Tuning a minibinder against a PadR-family regulator

The target is a transcription regulator PadR N-terminal domain-containing protein. Its binding site is mostly helical, combining a stretch near the N-terminus, a nearby loop and a helix near the C-terminus into a largely hydrophobic surface with some acidic side chains.

Target sequence: MDATQLVKGVLDLAVLAVLAESDGYGYDVVRRLRTAGLEEVGDASVYGTLRRLYAAGALSSYVVPSDEGPHRKYYGINAQGRTMLASQGKTWTEFAHTMESLLNTAKVAS

Starting binder sequence: SSKISTKLFRVLIALVTGGPREALELLRELLRIAEKQPDTPKARKAKAFLRELIKIAEQKAAQQ

Here is the predicted structure of the unmutated complex.
Amino acid sequence: MDATQLVKGVLDLAVLAVLAESDGYGYDVVRRLRTAGLEEVGDASVYGTLRRLYAAGALSSYVVPSDEGPHRKYYGINAQGRTMLASQGKTWTEFAHTMESLLNTAKVAS
Amino acid sequence: SSKISTKLFRVLIALVTGGPREALELLRELLRIAEKQPDTPKARKAKAFLRELIKIAEQKAAQQ
Repeated sequence: MDATQLVKGVLDLAVLAVLAESDGYGYDVVRRLRTAGLEEVGDASVYGTLRRLYAAGALSSYVVPSDEGPHRKYYGINAQGRTMLASQGKTWTEFAHTMESLLNTAKVAS
Repeated sequence: SSKISTKLFRVLIALVTGGPREALELLRELLRIAEKQPDTPKARKAKAFLRELIKIAEQKAAQQ
């Protein structure tokens, strides 16, 4: 695992984790990521990530009619997506544990 | 205060969403702290990762 692969996968991991809780449409996923503390994430980055994950076979999609306003395209994580989430989550956890172990002996300014 | 892991996750998100200067500031601080630790295999791995992230952040910041 290297830093380039970790950076490339971080948004994938975040979006998969949100969808593992429940299906969602694009703006719903953006809102849920921001509520989880990733306030700097932008709509375009999330929509791009959803398209990439769908193309990779990690997501299913369906359209839900709306009483008022446009129909919404929902995404759901599938079995392949759960496999990706588990693998990428393990990579992140190993990285985070290593950094916490090294840096816990010195305080990082808040 | 925030966990180190939360700060690192936000750094990675910033690198992919267009905030490389903020990410760079935190990464340099973390590297300085890591450089003061005993020279163990774990510390060397952590420093190498931080240096790679700094390189990525510098390249992205130069494109702004």

The binder has 64 residues and three helices. Helix 1 spans the site, from target E100 and L103 across to V7, V10 and the loop around L38. Helix 2 touches target L103, while helix 3 runs from target L102 past M99 and F95 to A3.

Each step applies a set of swaps to the current lead, the best binder so far. All structures and outcomes here come from computation, not from experiments.

Step 1 tries L8W+E52W, which is predicted to weaken binding. Binder L8 sits against target F95 and M99, and binder E52 hydrogen-bonds to the backbone of target A3. Tryptophan may be too bulky for these spots, but the variant cannot be placed reliably on the target, so its contacts are unknown. The starting design stays.

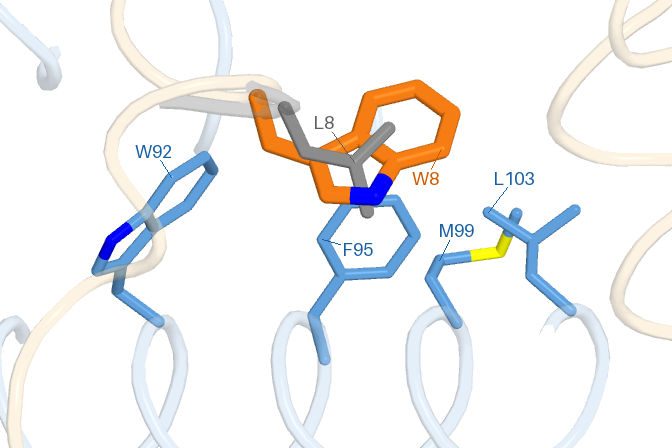
Binder swap L8W, with the old side chain in gray, the new one in orange and target W92, F95, M99 and L103 in blue. These views use one predicted model apiece and draw its polar contacts as dashes; the text follows the consensus of the predictions, so the two can differ.

Step 2, R10Y+I13W+Q37F+I56Y, gives a poorer predicted binder and is dropped. Tyrosine cannot keep the salt bridge from binder R10 to target E40, and tryptophan may crowd the patch of target V10, L11 and L38 where binder I13 rests. No dependable model of the complex emerges to test either idea.

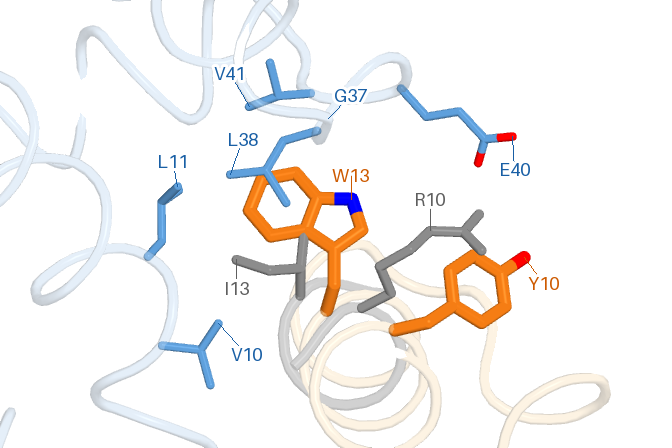
Binder swaps I13W+R10Y near target V10, L11, L38 and E40.

In step 3, L30Y+F49Y is predicted to strengthen binding greatly. Binder Y30 touches target L103, as the leucine did. Binder F49 lay against target D2 and F95, whereas Y49 meets M1, F95, T98 and M99. Elsewhere on helix 3, K42, K45 and L53 gain contacts with target S101, T98 and F95, respectively. Tyrosine keeps the aromatic ring and adds a polar tip, which may suit the interface edge and help this helix settle. The swaps share the credit, and both enter the current lead.

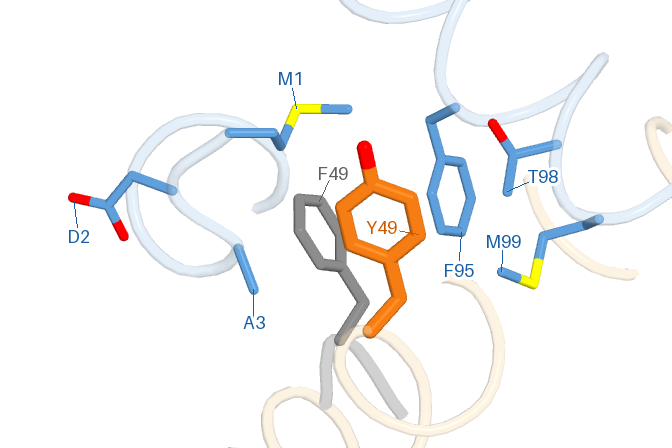
Binder swap F49Y among target M1, D2, F95, T98 and M99.

Step 4 brings I13Y+L15F+Q37V+Y49L, and expected affinity falls sharply. Rings replace binder I13, by target V10 and L11, and binder L15, by target V7, while position 49 loses the ring that met target F95 and M99. Crowding in one place and a gap in another are plausible, though the binding arrangement is unresolved. None of the swaps is kept.

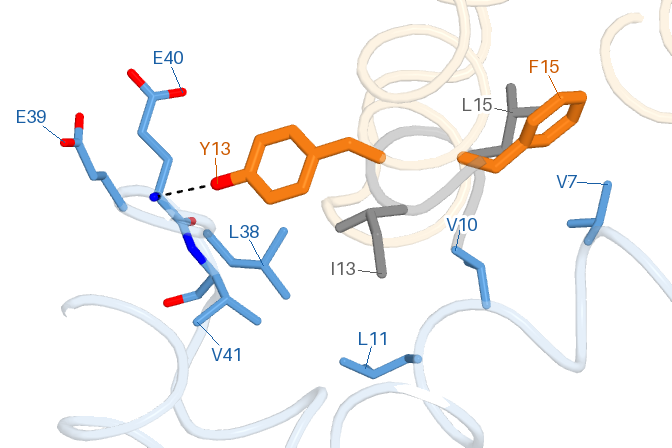
Binder swaps I13Y+L15F beside target V7, V10, L11 and L38.

Step 5 is F9I+Q37L+K45Q+A46N, a much poorer predicted binder. In the current lead, F9 nestles among target V10, L13, A14, L38 and W92, a pocket that isoleucine probably fills less well. A46N also puts a polar amide where the binder faces hydrophobic target M99 and L102. The variant finds no convincing placement and is discarded.

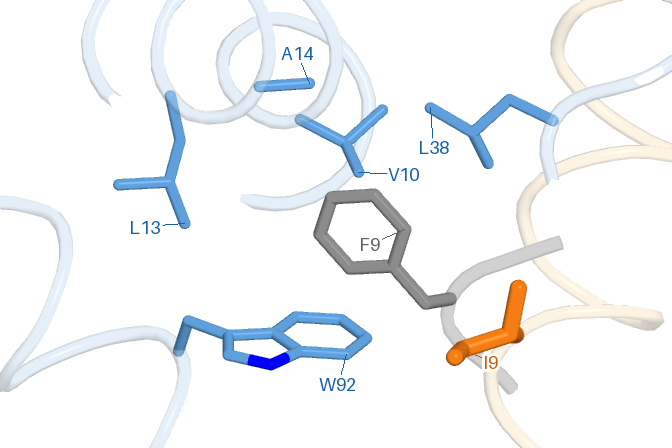
Binder swap F9I with target V10, L13, A14, L38 and W92.

With I4M+Q37K, step 6 is expected to reduce affinity. Binder M4 keeps target L103 but trades N104 for E100, and binder K37 reaches target A106 as well as L102. Binder A34 picks up target L102, while binder S5 and K42 lose their packing against target E100 and S101. These mixed changes do not clearly explain the result. The current lead stands.

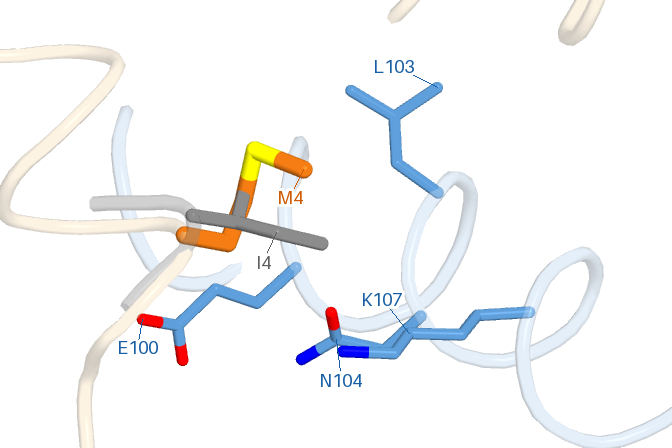
Binder swap I4M next to target E100, L103, N104 and K107.

Step 7 tests F9M+I13T, and predicted binding weakens. Binder M9 still reaches target V10, L38 and W92 but loses L13 and A14, and binder T13 only grazes the patch that isoleucine covered. The side-chain hydrogen bond from binder S5 to target E100 also disappears. Thinner hydrophobic coverage is a likely cause, and the pair is set aside.

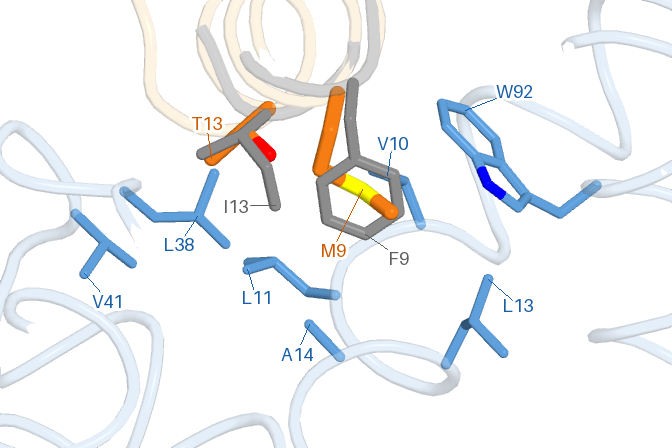
Binder swaps F9M+I13T among target V10, L11, L13, A14, L38 and W92.

In step 8, S5T+Y30R is predicted to weaken binding severely. Threonine retains the hydroxyl that binder S5 offers target E100, but its extra methyl may not fit. Arginine brings a charge to where binder Y30 leans on target L103. Without a trustworthy structure the cause stays open, and neither swap is retained.

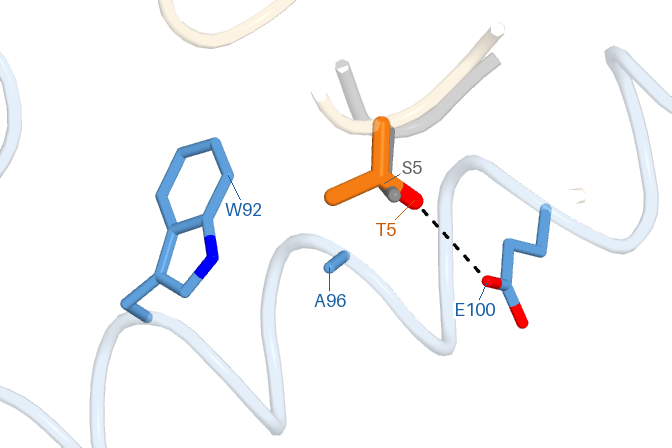
Binder swap S5T near target W92, A96 and E100.

Step 9 combines I13T+Q37K+E58K+A61I and yields a poorer predicted binder. Binder T13 holds on to target V10 and L38 but lets go of L11 and E40. Binder K37 stays on target L102, and positions 58 and 61 make no lasting target contact before or after. The smaller, more polar residue at 13 is the natural suspect, though it is not tested alone. The current lead is unchanged.

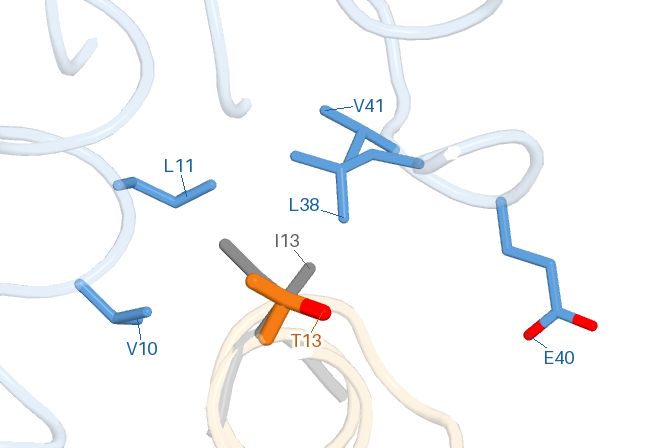
Binder swap I13T facing target V10, L11, L38, E40 and V41.

Step 10, L8Y+L12Y+Y30L+A46Y, is expected to reduce affinity greatly and is rejected. Binder L8 lies against target F95 and M99, L12 against target L6, V10 and W92, and A46 against target M99 and L102. These central, oily sites may lack room for tyrosines or partners for their hydroxyls, although the modelled complex is too uncertain to say.

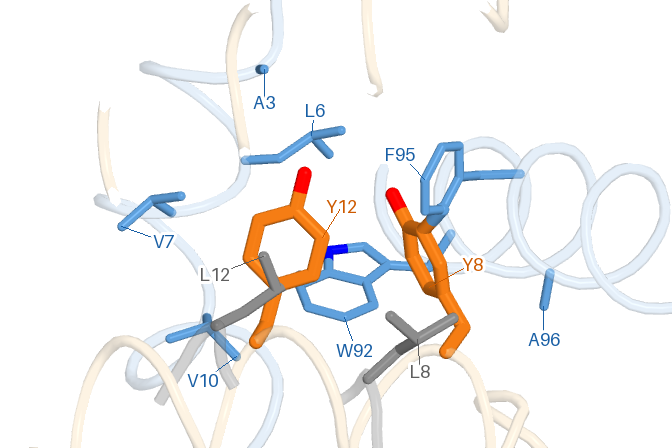
Binder swaps L12Y+L8Y with target L6, V10, W92 and F95.

For step 11 the swaps are S5N+F9L, and the result is a far poorer predicted binder. Leucine is hydrophobic but lacks the broad ring that binder F9 sets among target V10, L38 and W92. Asparagine changes the reach of the group bonding to target E100. Either could matter, but no reliable contacts are available for the variant, and both are dropped.

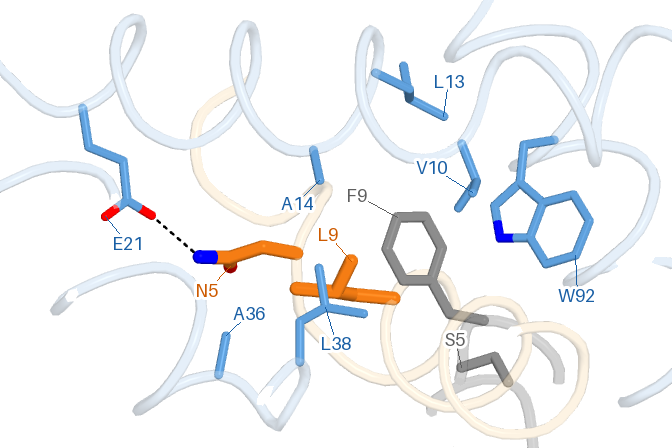
Binder swaps F9L+S5N near target V10, L13, A14, L38 and W92.

Step 12 introduces L15Y+A43Y, which is predicted to weaken binding substantially. Binder L15 touches target V7 and binder A43 touches target L102. Going from alanine to tyrosine adds considerable volume and might push helix 3 away, but the variant's position on the target is uncertain. The current lead remains.

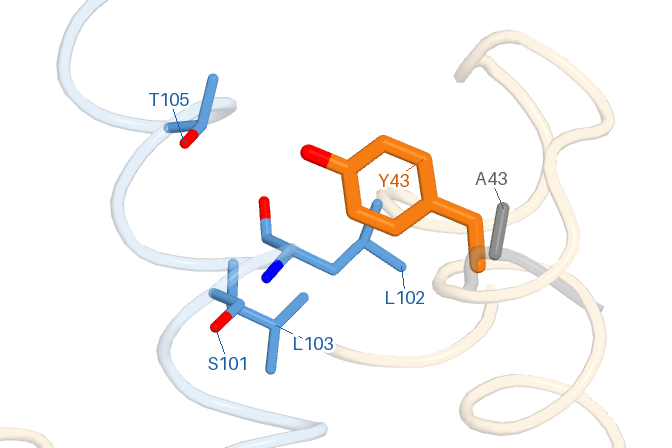
Binder swap A43Y, laid onto the earlier design's pose, beside target S101, L102, L103 and T105.

Step 13 makes the swaps I13V+I56L, and expected affinity drops steeply. Binder V13, a carbon shorter than isoleucine, keeps target V10 and L38 but loses L11 and E40. Binder L56 leaves target A3 and merely brushes T4 and V7, while binder V16 loses target V10. Even conservative swaps appear able to loosen this fit, and these go no further.

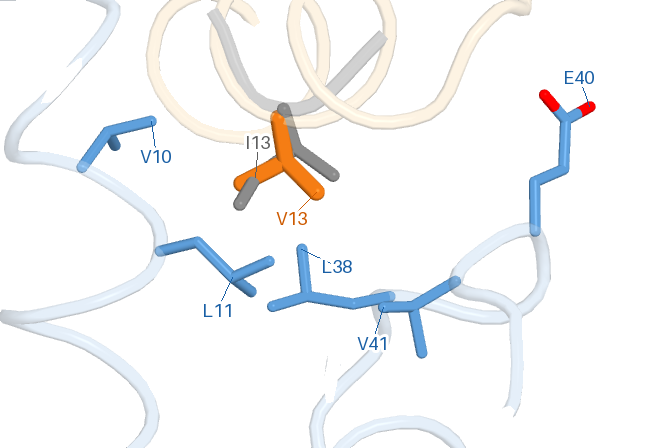
Binder swap I13V opposite target V10, L11, L38, E40 and V41.

In step 14, S5G+Y30L produces a much poorer predicted binder. Binder G5 keeps a backbone hydrogen bond to target E100 but has no hydroxyl to offer, and binder L30 still meets target L103. Binder K42, K45 and Y49 lose target S101, T98 and M99, respectively, undoing contacts gained in step 3. Glycine may destabilize helix 1, or Y30 may help position helix 3. The current lead keeps S5 and Y30.

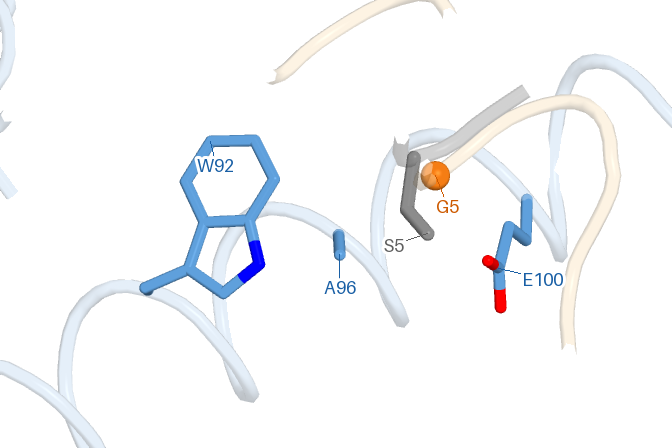
Binder swap S5G alongside target W92, A96 and E100.

Step 15 tries T17I+K42L+A46V+L53F, which is expected to enhance affinity. Binder I17 touches target E40 as well as V41. Where binder K42 met only target S101, L42 also reaches T98 and L102. Binder V46 adds target T98 to M99 and L102, and binder F53 adds target V7 to A3 and F95.

Some packing is lost, including binder V16 on target V10 and binder I56 on target A3. Still, each new side chain is hydrophobic and spans more of the target, which plausibly outweighs those losses. No single swap can be credited, and all four pass into the current lead.

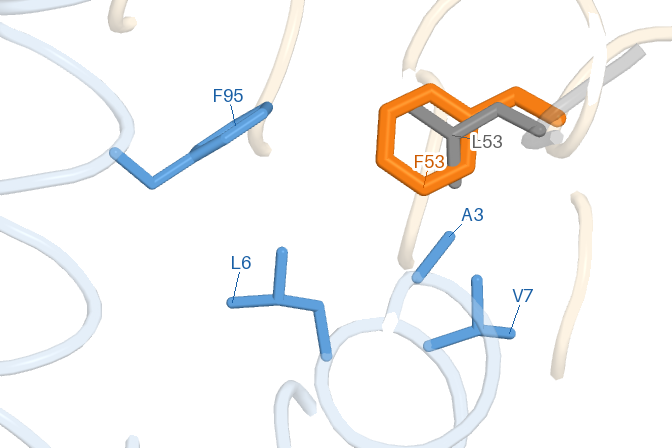
Binder swap L53F among target A3, L6, V7 and F95.

Step 16, L8I+R10N+I13A+I17N, is predicted to weaken binding greatly. Binder I8 keeps target F95 and M99, and binder N10 preserves the hydrogen bond that R10 now makes to the backbone of target G37. However, binder A13 loses target L11 and L38 and scarcely reaches V10, while binder N17 exchanges packing against target E40 and V41 for a hydrogen bond to S45. That bond seems a poor return for the lost hydrophobic surface, and the set is discarded.

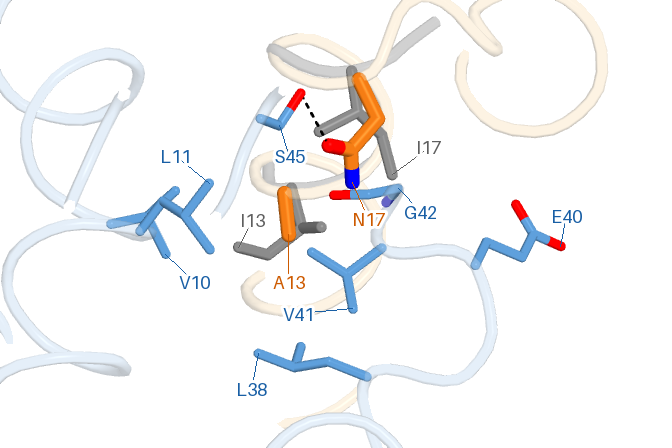
Binder swaps I17N+I13A with target V10, L11, L38, E40, V41 and S45.

Step 17 tests I4M+L8M, a far poorer predicted binder that is not carried forward. Binder M4 touches target E100, L103 and N104, and binder M8 touches target F95 and M99, just as their predecessors did. The contacts do not explain the drop, though flexible methionines may cost more to hold in place than branched side chains.

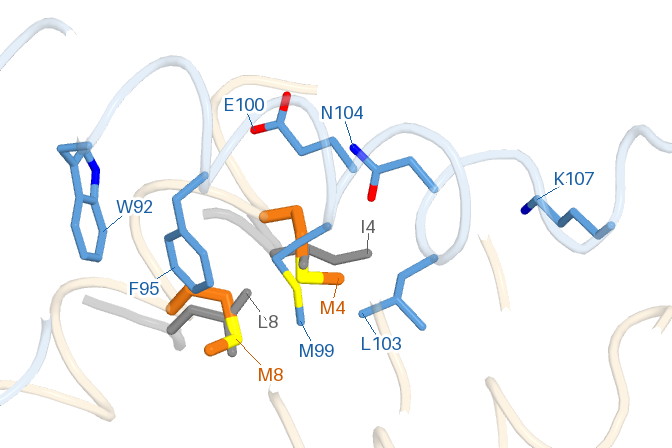
Binder swaps I4M+L8M beside target F95, M99, E100, L103 and N104.

The best design overall comes from step 15. It carries T17I+L30Y+K42L+A46V+F49Y+L53F and is a much better predicted binder than the start, with a confidently modelled interface.

Final binder sequence: SSKISTKLFRVLIALVIGGPREALELLREYLRIAEKQPDTPLARKVKAYLREFIKIAEQKAAQQ

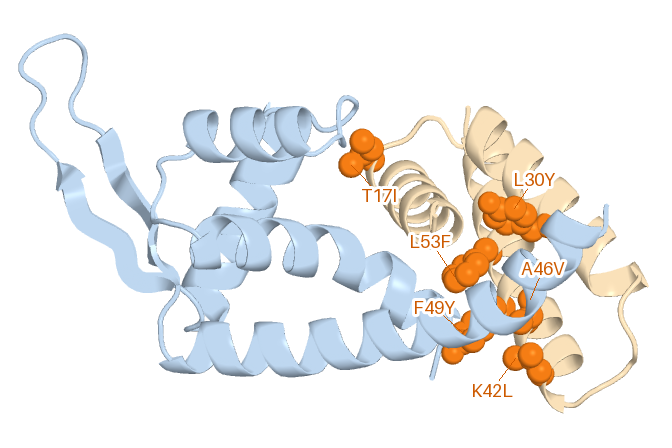
The whole final complex, with the target in pale blue, the binder in pale orange and side chains that differ from the start as orange spheres.

For this target, the predictions favor a closely fitted hydrophobic face on binder helix 1: L8 against target F95 and M99, the F9 ring among target V10, A14, L38 and W92, L12 by target L6, and isoleucine at 13 to reach target L11. Binder I4 and I17 extend that face, while binder S5 and R10 supply hydrogen bonds to target E100 and the G37 backbone.

On the other helices, they favor binder Y30 by target L103, aliphatic L42 and V46 over target T98 and L102, and aromatic Y49 and F53 around target A3 and F95. They disfavor variants that put large rings at binder positions 8, 12, 13, 15, 43 or 46, shrink I13, replace S5 or F9, or use methionine at 4 or 8. Because the swaps always come in groups, these preferences are inferences, but together they suggest preserving the center of helix 1 and adding well-sized hydrophobic contact along helix 3.